# Mutating a nanobody against Klumppvirus Gp14

The starting design is a 118-residue nanobody modelled against Gp14 from Klumppvirus, whose sequence here may be a single domain. All structures and binding effects below are predictions, and none is an experimental result.

Target sequence: MDILEAVLSDYMNNLPKRYSVSVEGDSENTNFDISVVGTSKGANCYISGGLIVADFWEWEHGEIEEIRSVEYTDIQKLKTSLARIR

Starting nanobody: QVQLVESGGGLVQPGGSLRLSCVDSRSISSSNILNWYRQAPGKERELVAALLPAGNPFYADSVKGRFTISRDNAKNTVYLQMRDLKPEDTAVYYCNLIDIRGLDYSPWGQGTQVTVSS

Backbone model:
Amino acid sequence: MDILEAVLSDYMNNLPKRYSVSVEGDSENTNFDISVVGTSKGANCYISGGLIVADFWEWEHGEIEEIRSVEYTDIQKLKTSLARIR
Amino acid sequence: QVQLVESGGGLVQPGGSLRLSCVDSRSISSSNILNWYRQAPGKERELVAALLPAGNPFYADSVKGRFTISRDNAKNTVYLQMRDLKPEDTAVYYCNLIDIRGLDYSPWGQGTQVTVSS
Repeated sequence: MDILEAVLSDYMNNLPKRYSVSVEGDSENTNFDISVVGTSKGANCYISGGLIVADFWEWEHGEIEEIRSVEYTDIQKLKTSLARIR
Repeated sequence: QVQLVESGGGLVQPGGSLRLSCVDSRSISSSNILNWYRQAPGKERELVAALLPAGNPFYADSVKGRFTISRDNAKNTVYLQMRDLKPEDTAVYYCNLIDIRGLDYSPWGQGTQVTVSS
């Protein structure tokens, strides 16, 4: 089992109340759709190529846009990025 | 192909209430964004409300305090509860859905007519 996959899943199962998460996909292709409570922003997170990938999105006036996609080897850096969403 | 069906419109007097429904027979996931728009004759379609993932709502200034968006997961339905209706709320109301993973928008449905008149 991939250590990053286990760490990501553990974080997602224990998210602070500031976030909400929806889990999509199957046992081979799990995606975590995170939204930041009180904002129109969030991220779709998953494992790809042995890395944590976060596709950050924003919704504005009926339209959604992917702002950036970032790869992480360290769950703490993902946590920091999510904490900056306002 | 995602197909949304709007319903619940009708004729109502000023100050009245209506509850609109938006239904997807397959499923409305909490990871999707559902927008409500309206279009009056001779005007452009405008966003009035949205339900973002995890139930975070948005309202246009013209409807804040009067409209409430909500979801019933057991029925795969999102509601727009409209209160204190005014003649300027007269329009055809449409919903559409955004799948945030693919940034895919649902096609426009037929809409549901709301008419506010004495």

Numbering runs sequentially along each chain, without an antibody scheme. The nanobody sits mostly on the target's strands. Its Ile33, Leu47, Ala50, Leu52 and Phe58 gather around target Trp59, to which its Asn35 forms a hydrogen bond. CDR1 serines hydrogen-bond to target Ser22, Glu24 and Asp33, while CDR3 lies across target Trp57, Glu63 and Ile64. Each round mutates the running best and is compared with it.

## Round 1: S31T, L52K, I100A

Together, S31T, L52K and I100A score below the running best. Binder Ser31 starts out hydrogen-bonded to target Glu24 and Asp33, Leu52 rests on target Ser40 and Trp59, and Ile100 on target Trp57 and Ile64. The variant has no reliable placement. Adding charge and removing hydrophobic surface could both hurt, but the effects cannot be separated.

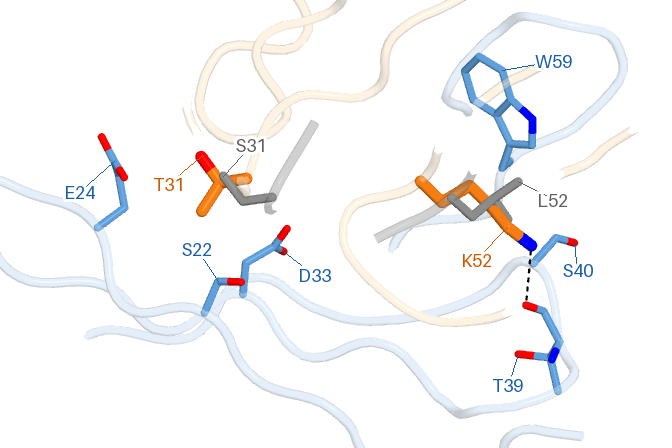
L52K and S31T near target Glu24, Asp33, Ser40 and Trp59, with old side chains gray, new ones orange and target residues blue. In every panel, a dashed line is a polar contact in that particular model; some don't hold up in repeat predictions, and the text doesn't count them.

## Round 2: I33W

I33W, in CDR1, is predicted to impair binding. The isoleucine lies against target Trp59, whereas the tryptophan variant finds no convincing pose. A second indole may be too bulky for this crowded spot.

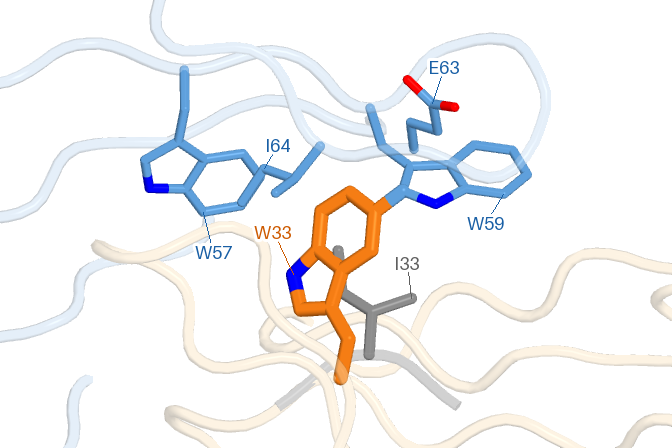
I33W beside target Trp57, Trp59 and Ile64.

## Round 3: I98F

With I98F in CDR3, the design scores below the running best. Isoleucine meets target Ile64 in an aliphatic contact, and with phenylalanine the complex becomes uncertain. The longer, rigid ring may not fit the same space.

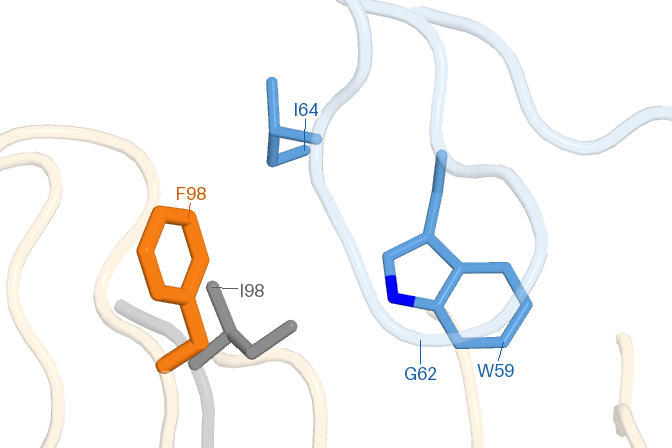
I98F near target Trp59, Gly62 and Ile64.

## Round 4: Y105W

Predicted binding suffers with Y105W. This CDR3 tyrosine lies against target Glu63 and hydrogen-bonds to both that residue and the backbone of target Ile64. Tryptophan yields no dependable pose, perhaps because it is larger and lacks the hydroxyl.

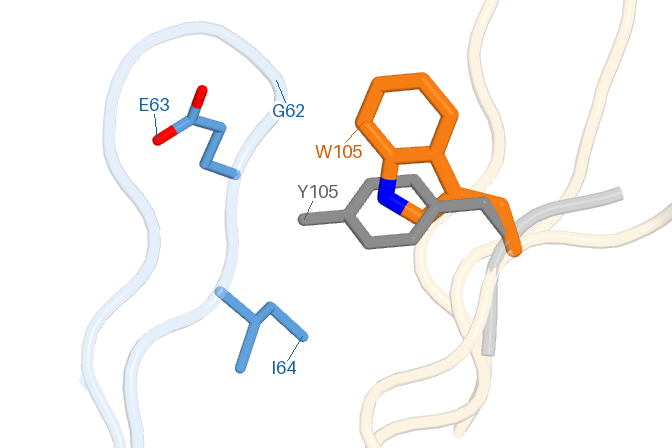
Y105W beside target Gly62, Glu63 and Ile64.

## Round 5: A50V

A50V scores below the running best. The CDR2 alanine sits directly against target Trp59, and the valine variant cannot be placed with confidence. There seems to be little room for two more methyl groups.

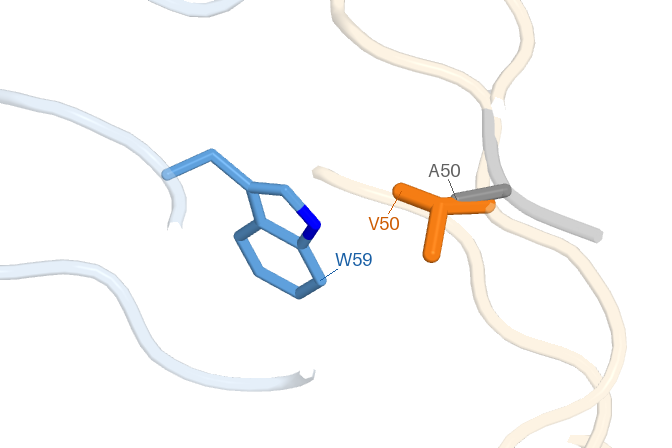
A50V next to target Trp59.

## Round 6: F58R

F58R, in CDR2, scores level with the running best and is not kept. Arginine retains phenylalanine's contact with target Trp59, plausibly because its flat, charged end suits an aromatic face. An added hydrogen bond to target Ser40 brings no net gain.

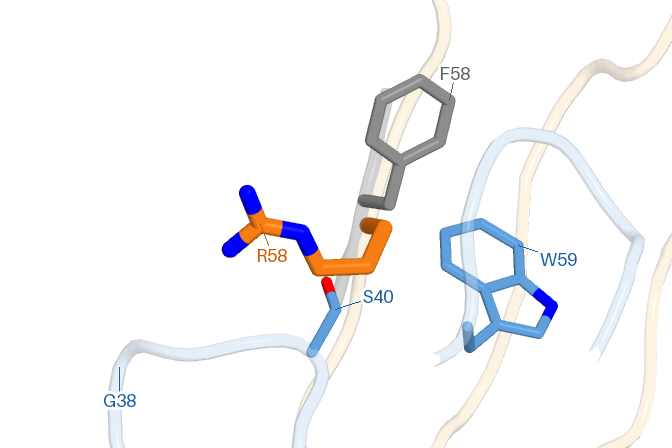
F58R with target Gly38, Ser40 and Trp59.

## Round 7: I28N, I33F, F58K

The combination of I28N, I33F and F58K is predicted to impair binding. Binder Ile28 has no steady contact to lose, but Ile33 and Phe58 both touch target Trp59. No reliable pose emerges. Crowding at position 33 would echo round 2, though any of the three could contribute.

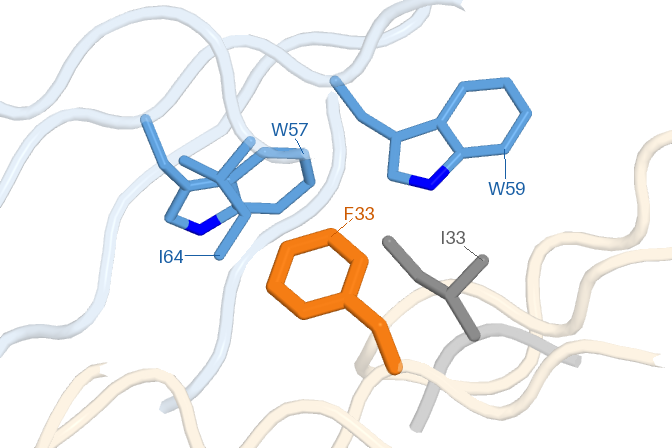
I33F near target Trp57, Trp59 and Ile64.

## Round 8: F58M

F58M leaves predicted binding about unchanged. Flexible methionine keeps the contact with target Trp59 and also reaches target Thr39 and Ser40, so a ring appears dispensable here. Binder Asn35, Ala54 and Asn56 pick up contacts too, without benefit, and phenylalanine stays.

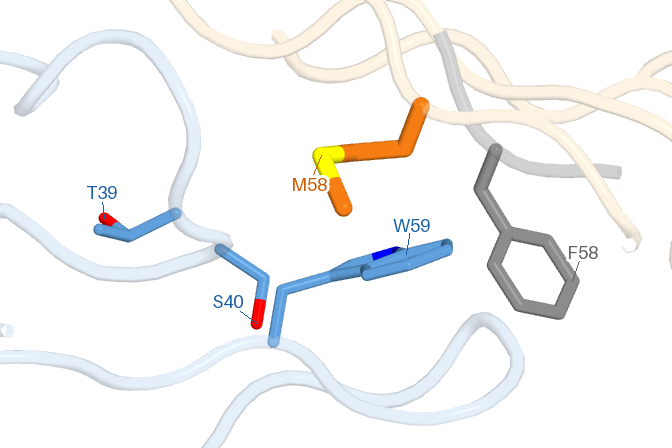
F58M with target Thr39, Ser40 and Trp59.

## Round 9: S31D, I98V, Y105M

A variant carrying S31D, I98V and Y105M scores below the running best, and its placement is unresolved. Aspartate puts negative charge where serine bonds to target Glu24 and Asp33. Valine offers target Ile64 less surface, and methionine lacks tyrosine's hydroxyl beside target Glu63. Each is a possible cause.

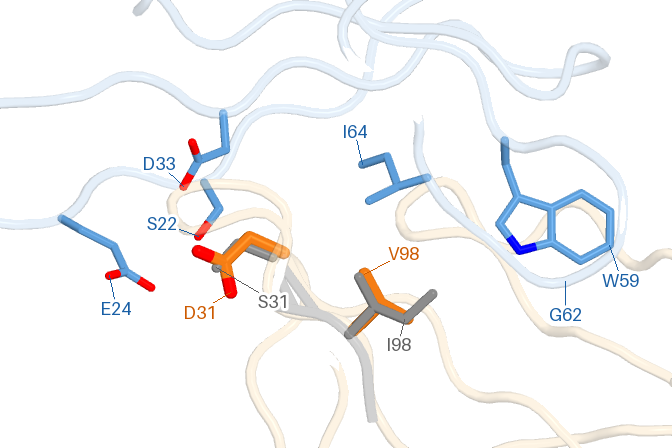
S31D and I98V near target Glu24, Asp33, Trp59 and Ile64.

## Round 10: F58L

F58L is predicted to impair binding, with no trustworthy pose replacing the phenylalanine contact on target Trp59. Since arginine and methionine are tolerated, hydrophobicity alone seems insufficient. Leucine's short, branched shape may meet the indole poorly.

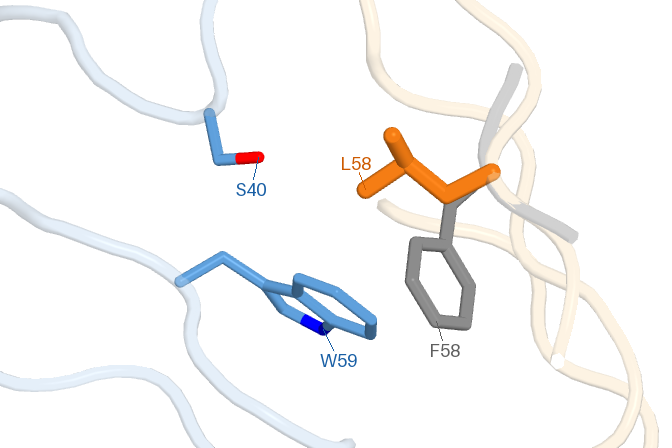
F58L beside target Ser40 and Trp59.

## Round 11: S31G, A54M, F58Y

S31G, A54M and F58Y together score on a par with the running best and are set aside. Glycine gives up serine's hydrogen bonds to target Glu24 and Asp33, and binder Ser29 loses its bond to that glutamate. Methionine rests on target Ser20 and Val37, where alanine only grazes the former. Tyrosine keeps target Trp59 and adds His61. New packing may offset the lost polar contacts.

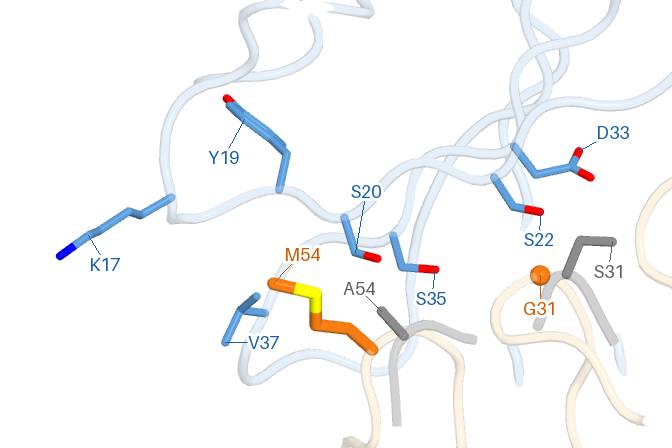
S31G and A54M near target Ser20, Ser22, Asp33 and Val37.

## Round 12: N35L

N35L, in CDR1, scores below the running best. Asparagine hydrogen-bonds to target Trp59 and the backbone of target Gly62. Leucine is similar in size but can make neither bond, which may explain why the variant has no well-defined pose.

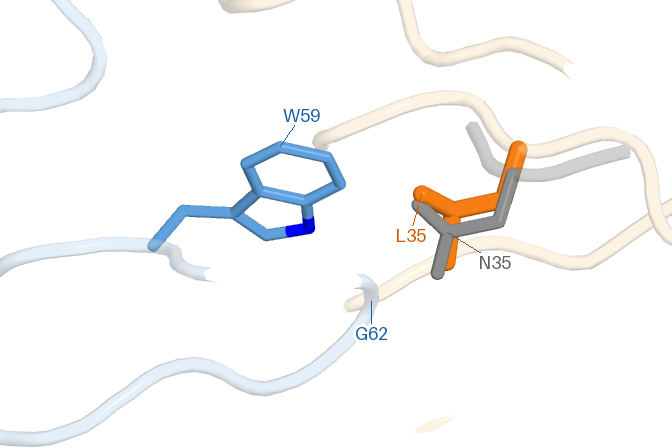
N35L near target Trp59 and Gly62, with the variant laid onto the earlier design's pose.

## Round 13: F58H

Predicted binding holds steady with F58H, which is not adopted. Histidine's flat ring preserves the contact with target Trp59. Binder Asn35 gains packing against target Gly62 and binder Asn56 a hydrogen bond to target Ser35, to no overall advantage.

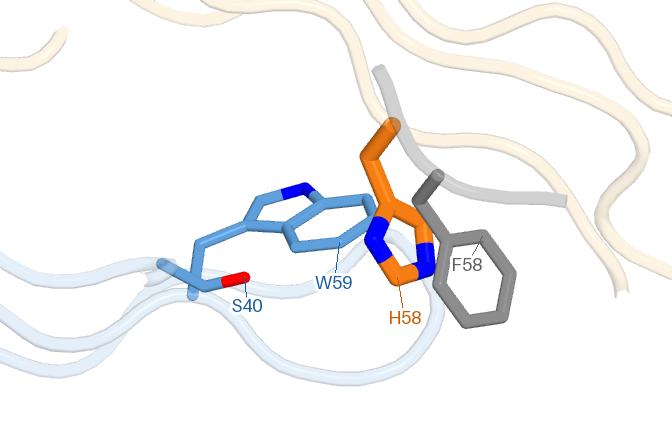
F58H next to target Ser40 and Trp59.

## Round 14: S30G, F58K, L103P

Combining S30G, F58K and L103P is predicted to impair binding. The original residues bond to target Ser22, touch target Trp59, and cover target Ile64 and Glu66, respectively. The variant's pose is uncertain. Proline could distort CDR3, and lysine also features in round 7, but neither is tested alone.

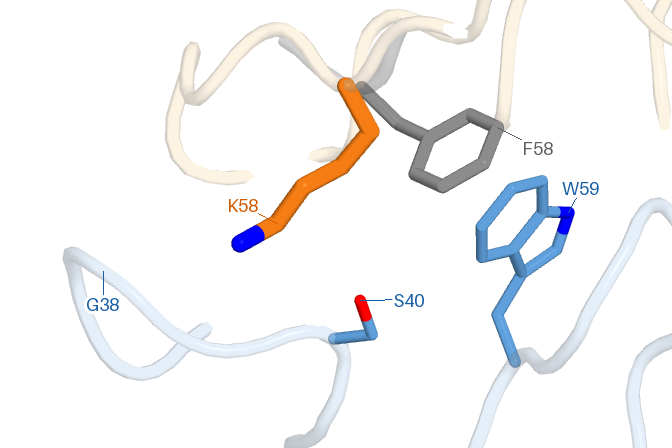
F58K near target Gly38, Ser40 and Trp59, with the variant laid onto the earlier design's pose.

## Round 15: I100L

I100L, in CDR3, scores above the running best and replaces it. Leucine keeps isoleucine's contact with target Trp57 but leaves target Ile64. Binder Leu103 now also reaches that tryptophan and binder Ala54 meets target Val37, while binder Ser31 stops packing on target Glu24. Moving the side-chain branch outward may let the loop settle better over the indole.

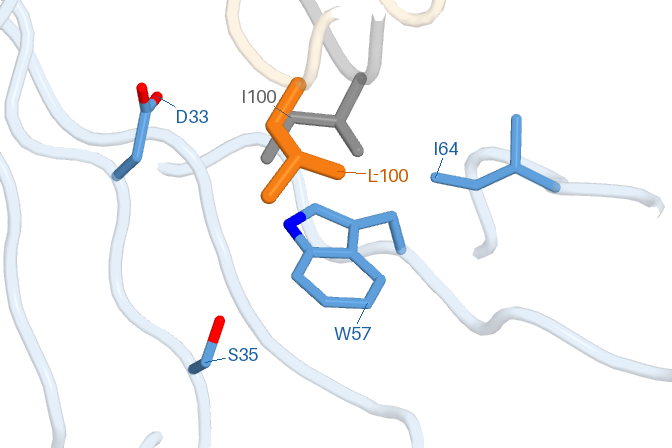
I100L among target Asp33, Ser35, Trp57 and Ile64.

## Round 16: S30L

S30L, in CDR1, scores about the same as the running best and is dropped. In the current design the serine no longer makes a steady target contact, and leucine makes none either. The added hydrophobic surface apparently has nothing to cover.

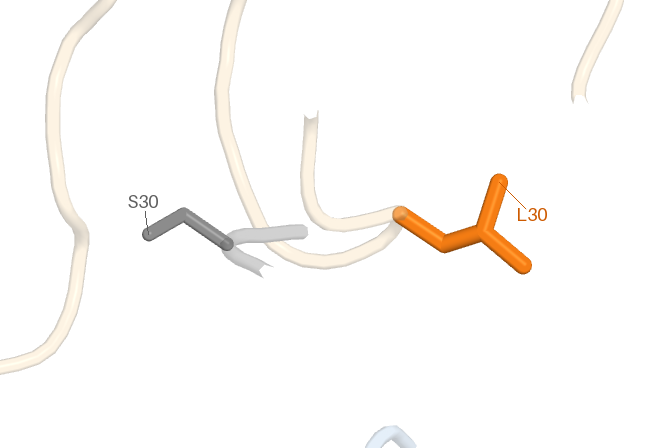
S30L, with the old binder laid onto the new pose and no target residue close enough to be drawn.

## Round 17: S30G

On its own, S30G is predicted to improve binding, and it joins I100L in the running best. Where serine has no lasting contact, glycine forms a backbone hydrogen bond to target Glu24, although binder Ala54 loses target Val37. Glycine may permit a backbone shape that serine and leucine disfavor. The result in round 14 could therefore reflect the accompanying mutations or the earlier background.

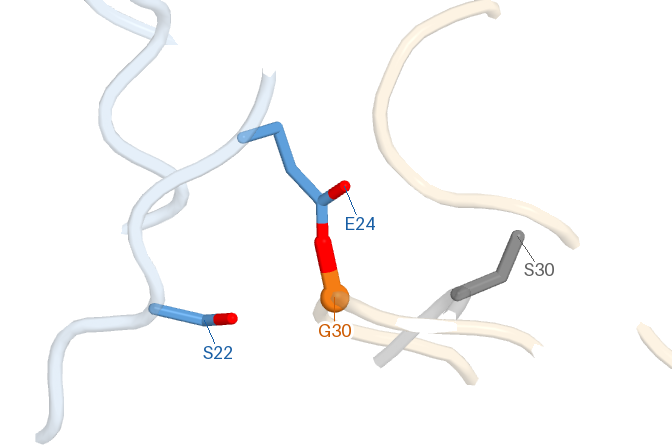
S30G beside target Ser22 and Glu24.

## Round 18: D99Y, G102N, L103F

The CDR3 mutations D99Y, G102N and L103F score above the running best, and all three are carried forward. Positions 99 and 102 have no steady contact before or after. Phenylalanine keeps leucine's contacts with target Trp57 and Ile64 and trades target Glu66 for Asp55 and Ile67. Binder Ile98 and Tyr105 gain packing on target Glu63, and binder Arg101 on target Asn31, while the tyrosine stops packing on target Ile64.

The ring may cover this largely hydrophobic patch better. Removing an aspartate near an acidic target or reshaping the loop could also help, so the credit stays shared.

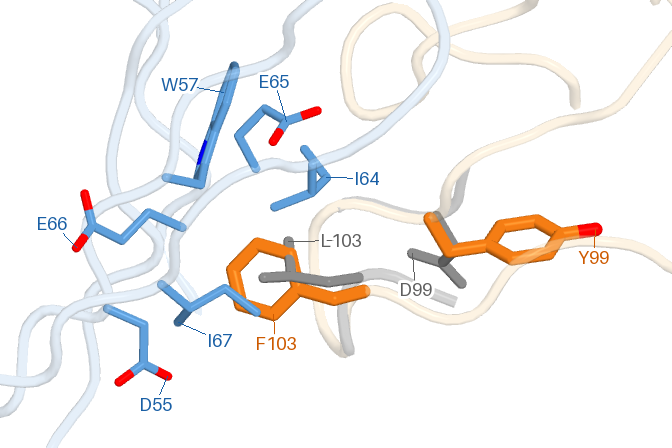
L103F and D99Y near target Asp55, Trp57, Ile64 and Ile67.

## Round 19: A54L, F103Y, Y105S

With A54L, F103Y and Y105S, the design scores far below the running best. Alanine now touches target Ser35 and Val37 and shares a backbone hydrogen bond with target Gly38; leucine keeps only the valine and adds target Ser20. Tyrosine at 103 holds target Trp57 and Ile64 but exchanges Asp55 and Ile67 for Glu66. Serine at 105 loses both the packing on target Glu63 and the bond to the target Ile64 backbone.

Binder Ile33 also leaves target Trp57. The accumulated losses presumably outweigh new contacts from binder Ser31 and Leu100, though no single mutation can be blamed.

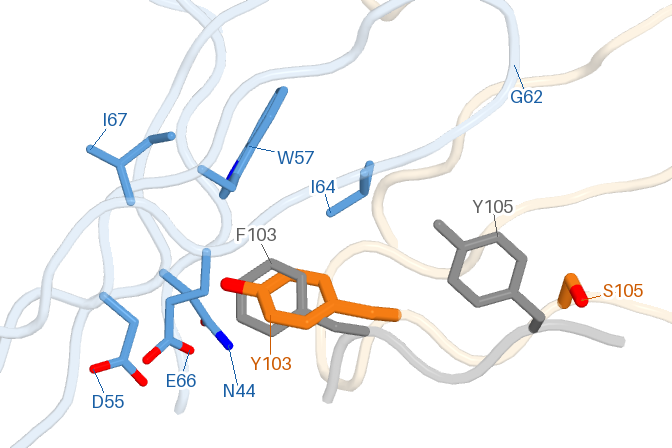
F103Y and Y105S near target Asp55, Trp57, Ile64, Glu66 and Ile67.

## The best design

The best design comes from round 18 and carries S30G, D99Y, I100L, G102N and L103F. It scores far above the start, and its interface is predicted with moderate confidence.

Final nanobody: QVQLVESGGGLVQPGGSLRLSCVDSRSISGSNILNWYRQAPGKERELVAALLPAGNPFYADSVKGRFTISRDNAKNTVYLQMRDLKPEDTAVYYCNLIYLRNFDYSPWGQGTQVTVSS

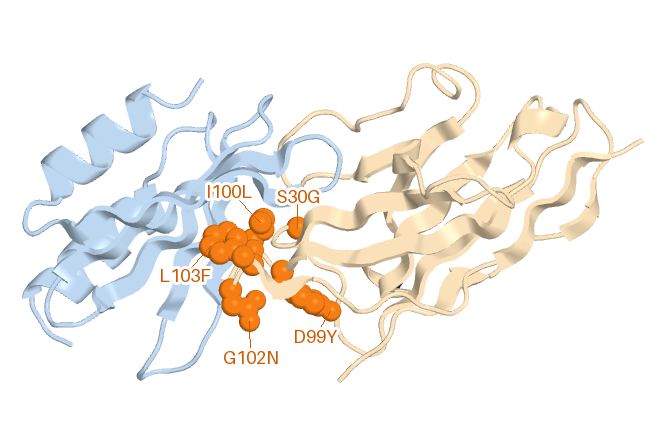
The whole final complex, with the target pale blue, the binder pale orange and side chains that differ from the start as orange spheres.

## What Gp14 asks of a binder

Around target Trp59, the predictions favor a close fit: binder Ile33, a small Ala50, and Asn35 with its two hydrogen bonds, flanked by Leu47 and Leu52. Binder position 58 is more permissive, accepting phenylalanine, histidine, arginine or methionine about equally.

Over target Trp57, Ile64 and Ile67, they favor hydrophobic cover from binder Ile98, Leu100 and Phe103, the last supported only as part of a combination. Binder Tyr105 adds packing on target Glu63 and a hydrogen bond to the target backbone. Near target Glu24, glycine is preferred at binder position 30.

The predictions argue against extra bulk at binder positions 33, 50, 98 and 105, and against leucine at 35 or 58. Negative charge at 31, proline at 103 and serine at 105 also warrant caution, although they are only tested alongside other mutations.